The binder covers a largely helical surface of a DUF2087 domain-containing protein from Gulosibacter, where small nonpolar side chains lie among asparagines, serines and positively charged arginines.

Target sequence: MTHQWRNVIALFVNEQTRQVAGRLLLDETVHPDSLGLSPSRTRHVVSAIVNSGIAELATDGALTLTPSVFPELLSEGKREAKTGIQRFLVDGRIGTYPATPSERGALLRWVRDQVIAHDETLSETEMNERLSKFHDDVAVLRRYLVDFGLVERRYDGTEYRHSGVNHSRARRCVTPRVWRSRTSGPFPADVQTAGRTS

Starting minibinder, 85 residues: QEEISDEEEDENYEQLLALLLERGKNFNLKSKKEVEQFYSEFIRIAKEEFPIFDSGFLFNLFYFQFGDQIEDPDLLFDFYERFSR

Predicted starting complex, target first:
Amino acid sequence: MTHQWRNVIALFVNEQTRQVAGRLLLDETVHPDSLGLSPSRTRHVVSAIVNSGIAELATDGALTLTPSVFPELLSEGKREAKTGIQRFLVDGRIGTYPATPSERGALLRWVRDQVIAHDETLSETEMNERLSKFHDDVAVLRRYLVDFGLVERRYDGTEYRHSGVNHSRARRCVTPRVWRSRTSGPFPADVQTAGRTS
Amino acid sequence: QEEISDEEEDENYEQLLALLLERGKNFNLKSKKEVEQFYSEFIRIAKEEFPIFDSGFLFNLFYFQFGDQIEDPDLLFDFYERFSR
């Protein structure tokens, strides 16, 4: 990235760089000697303006606006747009569940990895407490995790654990079918399988 | 009323910049906690020792000196609100 939009916003925090930027935006040619500032403040202001990308120094030392920077900053903003599961988060919380099973599975896998470790077993109360950071309707979120096969619920409903490879192997050998989904929920049957194959 | 000469202000600026750069050596700029500690320490010392530079100038100096080295530069705008205003 040649110029970040943040560098331009930072100019506006300082009154002196803000005022010079304003003059440039009005298509004024700004000579550093016209600023009425000390040499050190002038050097700082000129450096910050040039470093932001909104202006260039002419051969006579004057500043002139570089309007082509603004399309470049828009391009940077598009690249910084949320991708993947981040599109479904607002301030780290689920805003809207994805409509497609593939995207929904990806979001739910990310949530699982935030709230439960591979070797961890949680009570429903502990699980709910951690899930509450991501959505107000914890019961729905918890049911999604079980229905997508991302966590396993004990058949008596008392405990939840990560459905990782190590757990799956040990569970098959020692206590098969102790861990299962509590409900079918509202998901189509293909949602439970297709989340891994689409 | 006090007026400080351009030469005195230039000396103060160079001392301020030297303070910023020297103190920065003590902090891991990839650590959010350490960047917060560094920013708040810089502002506290600079306001006491270099009162001719207001908080907007101090933020600007910090931002353009270290913003490219910080993993999440949006933190610096939050720190300005919390420690400089």

All structures and binding outcomes here are computed, not measured. Each variant makes substitutions in the binder and is compared with the best design so far, which changes only when a variant improves on it.

## Asp6Val + Tyr80Leu

Does Asp6Val + Tyr80Leu send predicted binding up, down, or leave it flat? Down. In binder helix 1, Val6 keeps the aspartate's contact with target Pro39 but loses target Ser38. In helix 4, Leu80 touches target Val13 as the tyrosine did. Either the lost contact or the smaller side chain at 80 could be responsible.

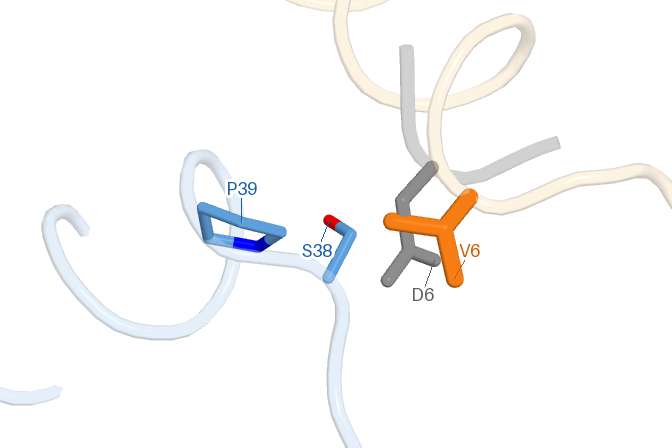
Asp6Val beside target Ser38 and Pro39, with the old side chain gray, the new one orange and target residues blue. The close-ups each come from a single predicted structure, whose polar contacts are dashed; the text goes by what most predictions agree on, which may be fewer bonds.

## Glu9Leu + Phe77Thr

Is Glu9Leu + Phe77Thr predicted to make a stronger binder or a weaker one? A far weaker one, with no reliably modelled pose. Binder Glu9 had a salt bridge to target Arg41 and a hydrogen bond to target Ser38, while binder Phe77 covered target Arg6, Ile9 and Ala10. Removing both a charge and a ring probably loosens separate anchors.

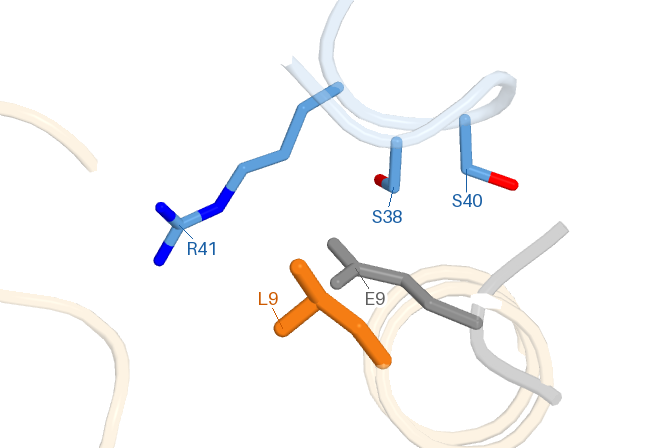
Glu9Leu with target Ser38, Ser40 and Arg41.

## Phe64Asn + Asp74Glu

With Phe64Asn + Asp74Glu, would predicted binding suffer? Yes, it would. Phe64, in binder helix 3, lay against target Asn7, Ala10, Leu11, Ala48 and Asn51. Asparagine hydrogen-bonds to target Ser47 and Asn51 but keeps only Ala48 among those nonpolar partners. Binder Glu74 preserves the salt bridge to target Arg6, so the missing ring is the likelier cause.

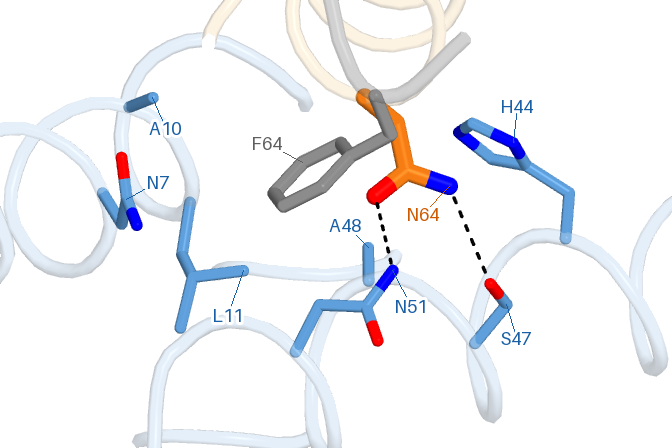
Phe64Asn among target Ala10, Leu11, Ser47, Ala48 and Asn51.

## Ile52Phe + Phe64Glu

How would Ile52Phe + Phe64Glu change engagement with the target? It weakens the modelled engagement. Binder loop residue 52 loses its backbone hydrogen bond to target Arg41. Binder Glu64 meets target His44, Ala48 and Asn51 but leaves Ala10 and Leu11, which presumably suit a charge poorly. Binder Asn60 also loses its bond to the backbone of target Ala10.

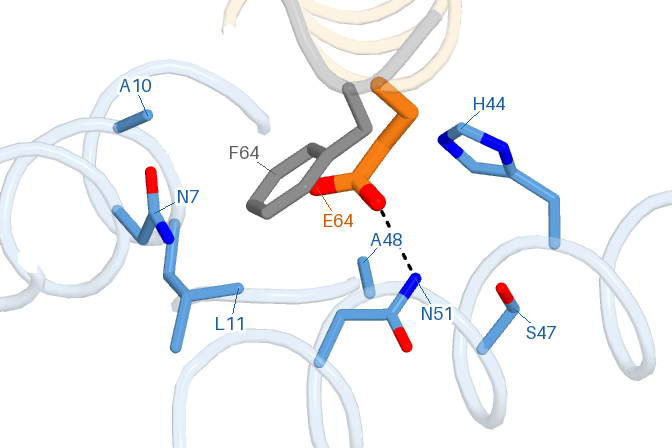
Phe64Glu among target Ala10, Leu11, His44, Ala48 and Asn51.

## Glu14Asp + Tyr63Leu

Glu14Asp + Tyr63Leu would impair recognition of the target: true? True, predicted recognition falls sharply, and the binder cannot be placed with confidence. Binder Tyr63 rested on target Arg6, Asn7 and Ala10 and hydrogen-bonded to that asparagine, which leucine's side chain cannot do. The shorter Asp14 may also strain the binder's salt bridge to target Arg43.

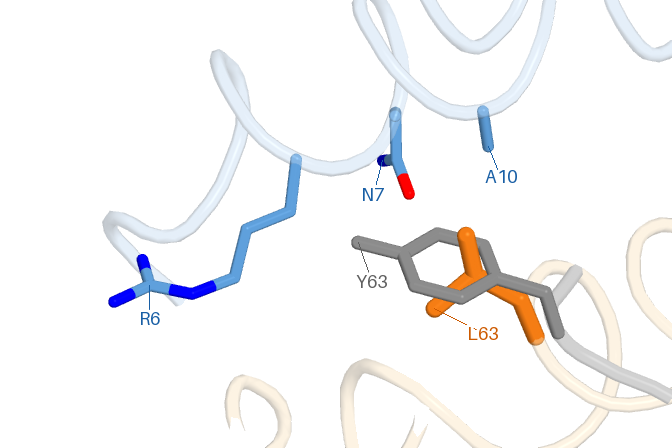
Tyr63Leu with target Arg6, Asn7 and Ala10.

## Gly56Glu + Tyr63Leu

Up, down, or flat: where does Gly56Glu + Tyr63Leu take computed binding? Far down, again without a dependable pose. The recurring Tyr63Leu suggests that the tyrosine matters. However, binder Gly56 only grazed target Val13 and Asn14, and a glutamate might crowd them.

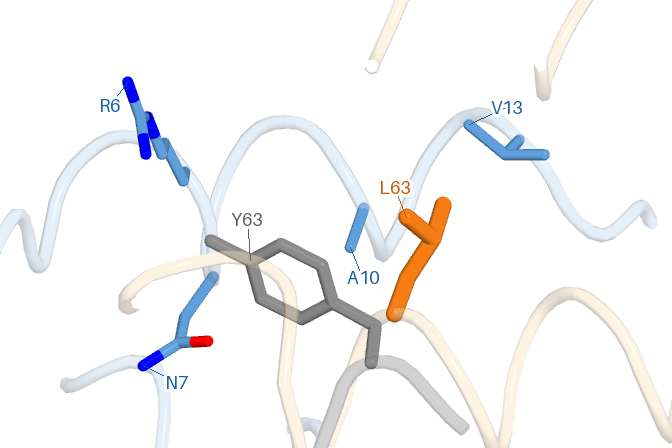
Tyr63Leu with target Arg6, Asn7, Ala10 and Val13.

## Phe57Ile + Phe64Glu

Which better describes Phe57Ile + Phe64Glu, a stronger predicted binder or a weaker one? A much weaker one, whose position on the target is uncertain. Binder helix 3 gives up the ring against target His44 and the ring against target Ala10, Leu11 and Ala48, probably stripping away much of its packing.

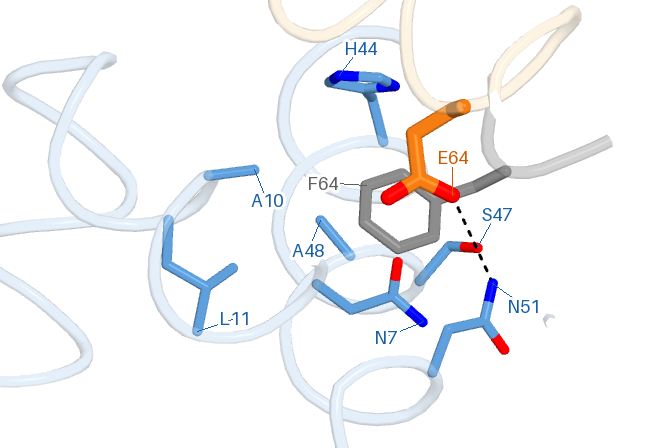
Phe64Glu with target Ala10, Leu11, His44 and Ala48.

## Glu3Lys + Val35Leu

If Glu3Lys + Val35Leu were made, would binding suffer? No, it is predicted to hold about steady. Binder positions 3, in a loop, and 35, in helix 2, make no lasting target contact before or after, which may explain why even a charge reversal is tolerated.

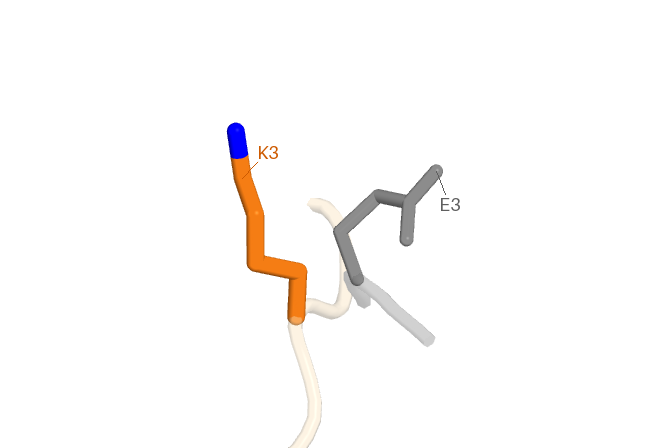
Glu3Lys, with no target residue near enough to draw.

## Ile52Val + Asn60Ser

What would Ile52Val + Asn60Ser do to engagement? It strengthens predicted engagement, and both substitutions are carried forward. Binder Val52 keeps the backbone hydrogen bond to target Arg41. Binder Ser60 still bonds to target His44, but drops the asparagine's hydrogen bonds to target Ala10 and Asn14.

Meanwhile, binder Tyr63 gains a bond to the backbone of target Arg6, and binder Phe77 reaches target Val13. Smaller side chains may let these neighbors settle closer, though neither substitution can be credited alone.

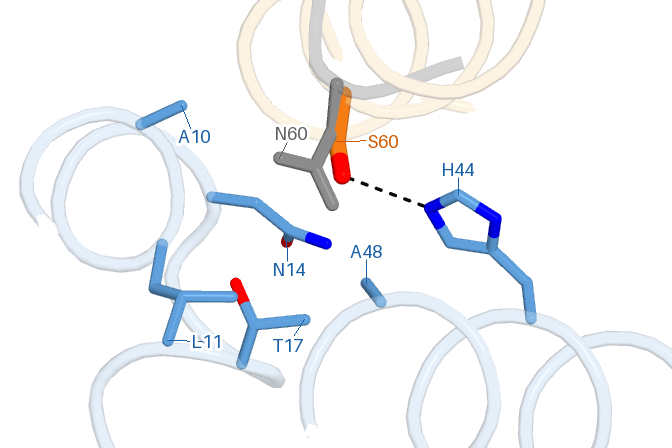
Asn60Ser among target Ala10, Asn14 and His44.

## Glu3His + Glu71Asp

Is it true that Glu3His + Glu71Asp would impair recognition? No, predicted recognition stays about level. Both positions lie in binder loops: residue 3 still has no consistent target partner, and residue 71 remains acidic and only brushes target His3.

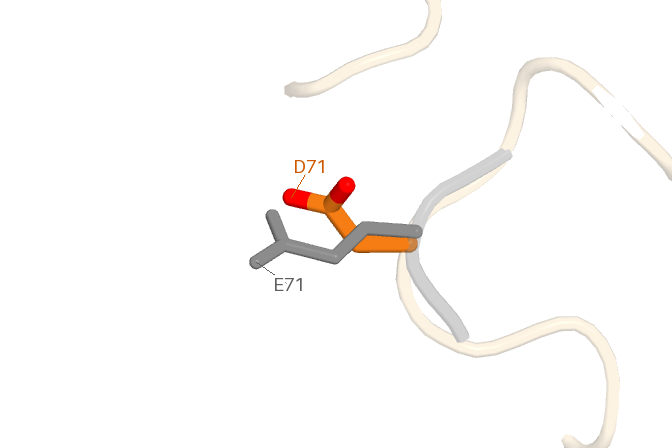
Glu71Asp, with no target residue close enough to show.

## Gly24Ser + Phe64Trp

Is modelled binding up, down, or flat with Gly24Ser + Phe64Trp? Essentially flat. Binder Trp64 keeps target Asn7 and Ala48 while trading Ala10 and Leu11 for Asn51 and Ser52, so another large ring seems acceptable here. Binder residue 24 stays off the interface, and binder Glu9 loses its hydrogen bond to target Ser38.

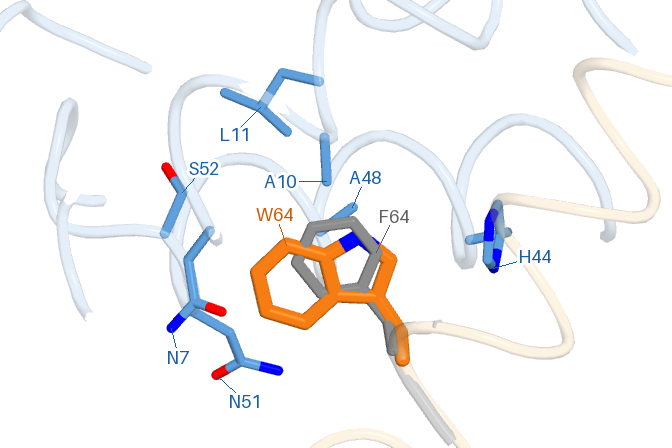
Phe64Trp among target Asn7, Ala10, Leu11, Ala48, Asn51 and Ser52.

## Lys32Asn + Gln69Glu

Does Lys32Asn + Gln69Glu give a stronger binder or a weaker one? Neither; it is predicted to bind about equally. These positions in binder helices 2 and 3 have no persistent target contact in either form, so the shift in charge appears to matter little.

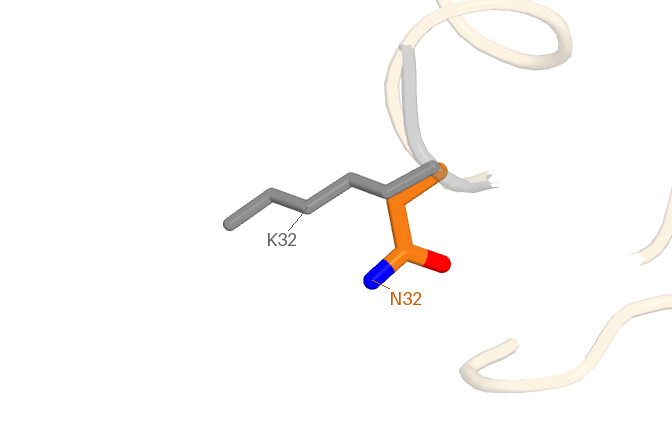
Lys32Asn, with the old binder overlaid on the new pose and no target residue nearby.

## Glu9Leu + Asp68Leu

Would binding suffer under Glu9Leu + Asp68Leu? Yes, predicted binding suffers badly. Binder Leu9 still touches target Ser38 but loses the hydrogen bond to it and the salt bridge to target Arg41. Binder residue 68 goes from skimming target Asn7 to touching target Met1. Both variants containing Glu9Leu fall steeply, which points to the salt bridge without isolating it.

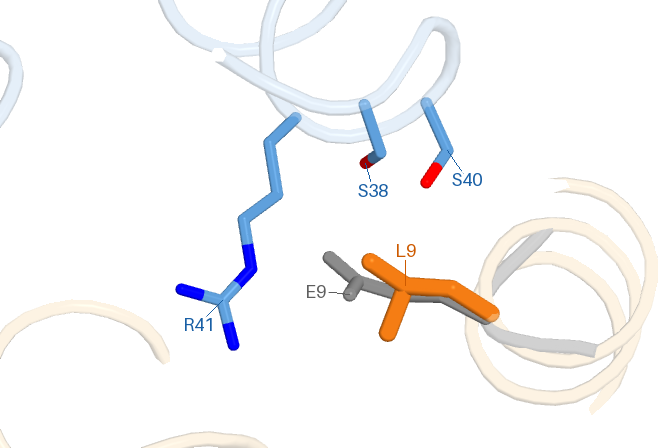
Glu9Leu near target Ser38, Ser40 and Arg41, with the old binder overlaid on the new pose.

## Glu14Ile + Tyr63Glu

How does Glu14Ile + Tyr63Glu alter engagement? It weakens computed engagement. Binder Ile14 cannot pair with target Arg43, and binder Glu63 retains only target Ala10, losing the hydrogen bonds to target Arg6 and Asn7. Binder Phe64 also shifts from target Asn7, Ala10 and Leu11 toward His44 and Ser47, suggesting that the tyrosine helps position its neighbor.

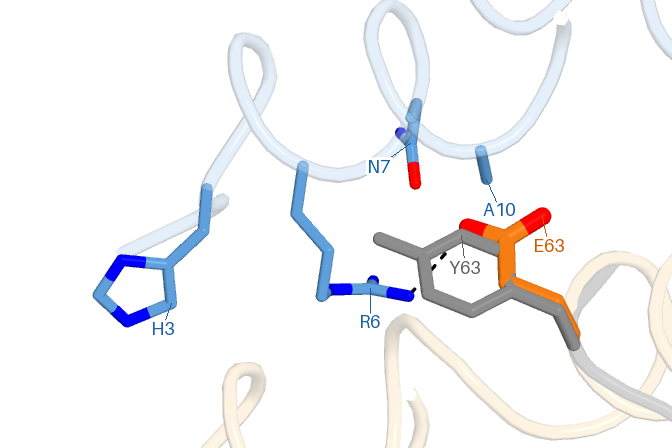
Tyr63Glu with target His3, Arg6, Asn7 and Ala10.

## Gly67Lys + Pro73Leu

Gly67Lys + Pro73Leu would impair recognition: true? Not true; predicted recognition improves, and this becomes the best design so far. Lys67, in binder helix 3, lies against target Asn7, where glycine had no stable contact. Leu73, in binder helix 4, meets target Gln4 in place of His3 and Arg6, and binder Phe64 adds target Ser52. The gain may reflect extra packing from either substitution or both.

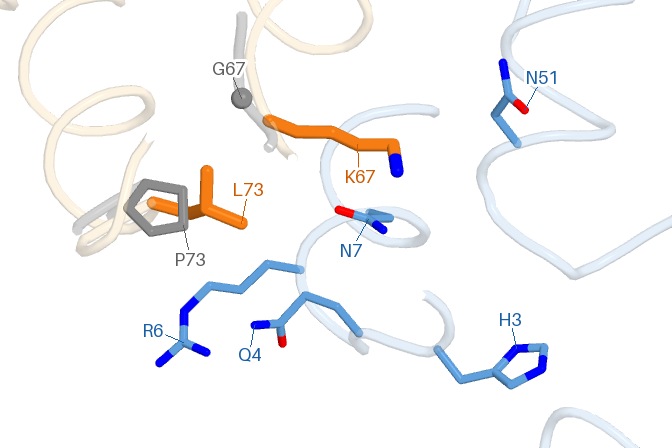
Gly67Lys + Pro73Leu with target His3, Gln4, Arg6 and Asn7.

## Lys67Trp + Phe77Glu

Does predicted binding go up, go down, or stay flat with Lys67Trp + Phe77Glu? It goes far down. Binder Trp67 still touches target Asn7, but binder Glu77 loses the ring's hold on target Arg6, Ile9, Ala10 and Val13. As with threonine earlier, a polar side chain seems ill suited to this mostly nonpolar patch.

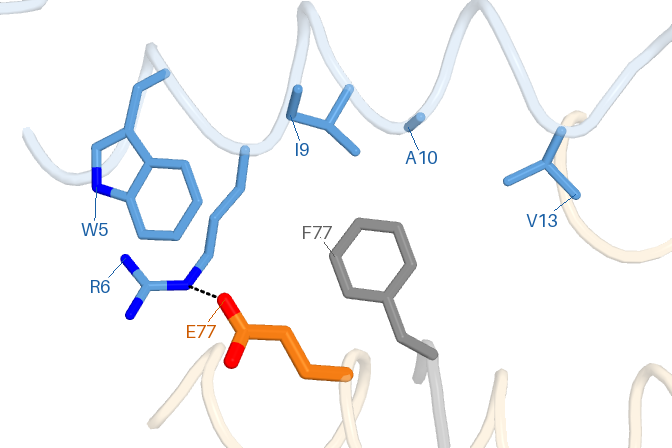
Phe77Glu with target Arg6, Ile9, Ala10 and Val13.

## Phe53Gln + Tyr80Arg

Should Phe53Gln + Tyr80Arg be expected to bind more strongly or more weakly? Far more weakly, by prediction. The binder loop lets go of target Arg41, losing both the Phe53 packing and the Val52 backbone hydrogen bond. Binder Arg80 still touches target Val13 but brings a charge beside it. Either change could contribute.

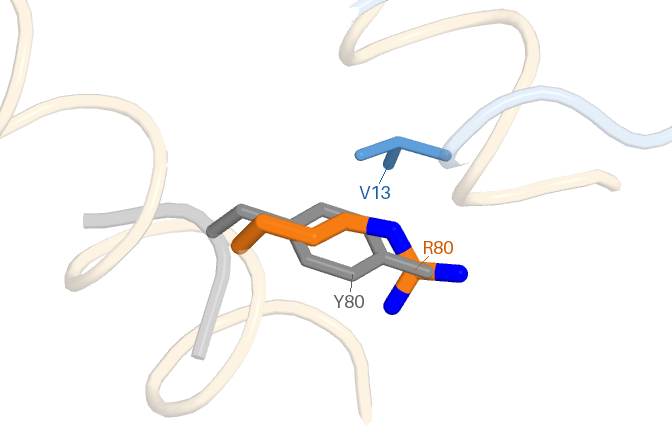
Tyr80Arg beside target Val13.

## What the target wants

The best design overall carries Ile52Val + Asn60Ser + Gly67Lys + Pro73Leu. It is predicted to bind far better than the start, with a confidently modelled interface.

Final sequence: QEEISDEEEDENYEQLLALLLERGKNFNLKSKKEVEQFYSEFIRIAKEEFPVFDSGFLFSLFYFQFKDQIEDLDLLFDFYERFSR

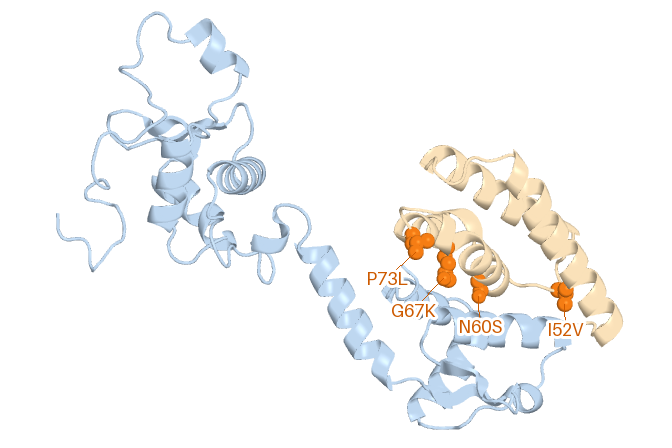
The final complex, with the target pale blue, the binder pale orange and the substituted side chains as orange spheres.

The predictions favor aromatic binder residues over the target's nonpolar patches: Tyr63, which also hydrogen-bonds to target Arg6 and Asn7, phenylalanine or tryptophan at 64, Phe77, and probably Tyr80. They also favor acidic binder residues at 9, 14 and 74, facing target Arg41, Arg43 and Arg6 respectively, and binder Phe53 against target Arg41.

Around these anchors, they prefer the binder's smaller Val52 with Ser60, and its longer Lys67 with Leu73. Because substitutions come in pairs, each position's role is an inference. The changes to avoid, by these predictions, are replacing interface rings with polar or smaller side chains and removing the acids that pair with the target's arginines.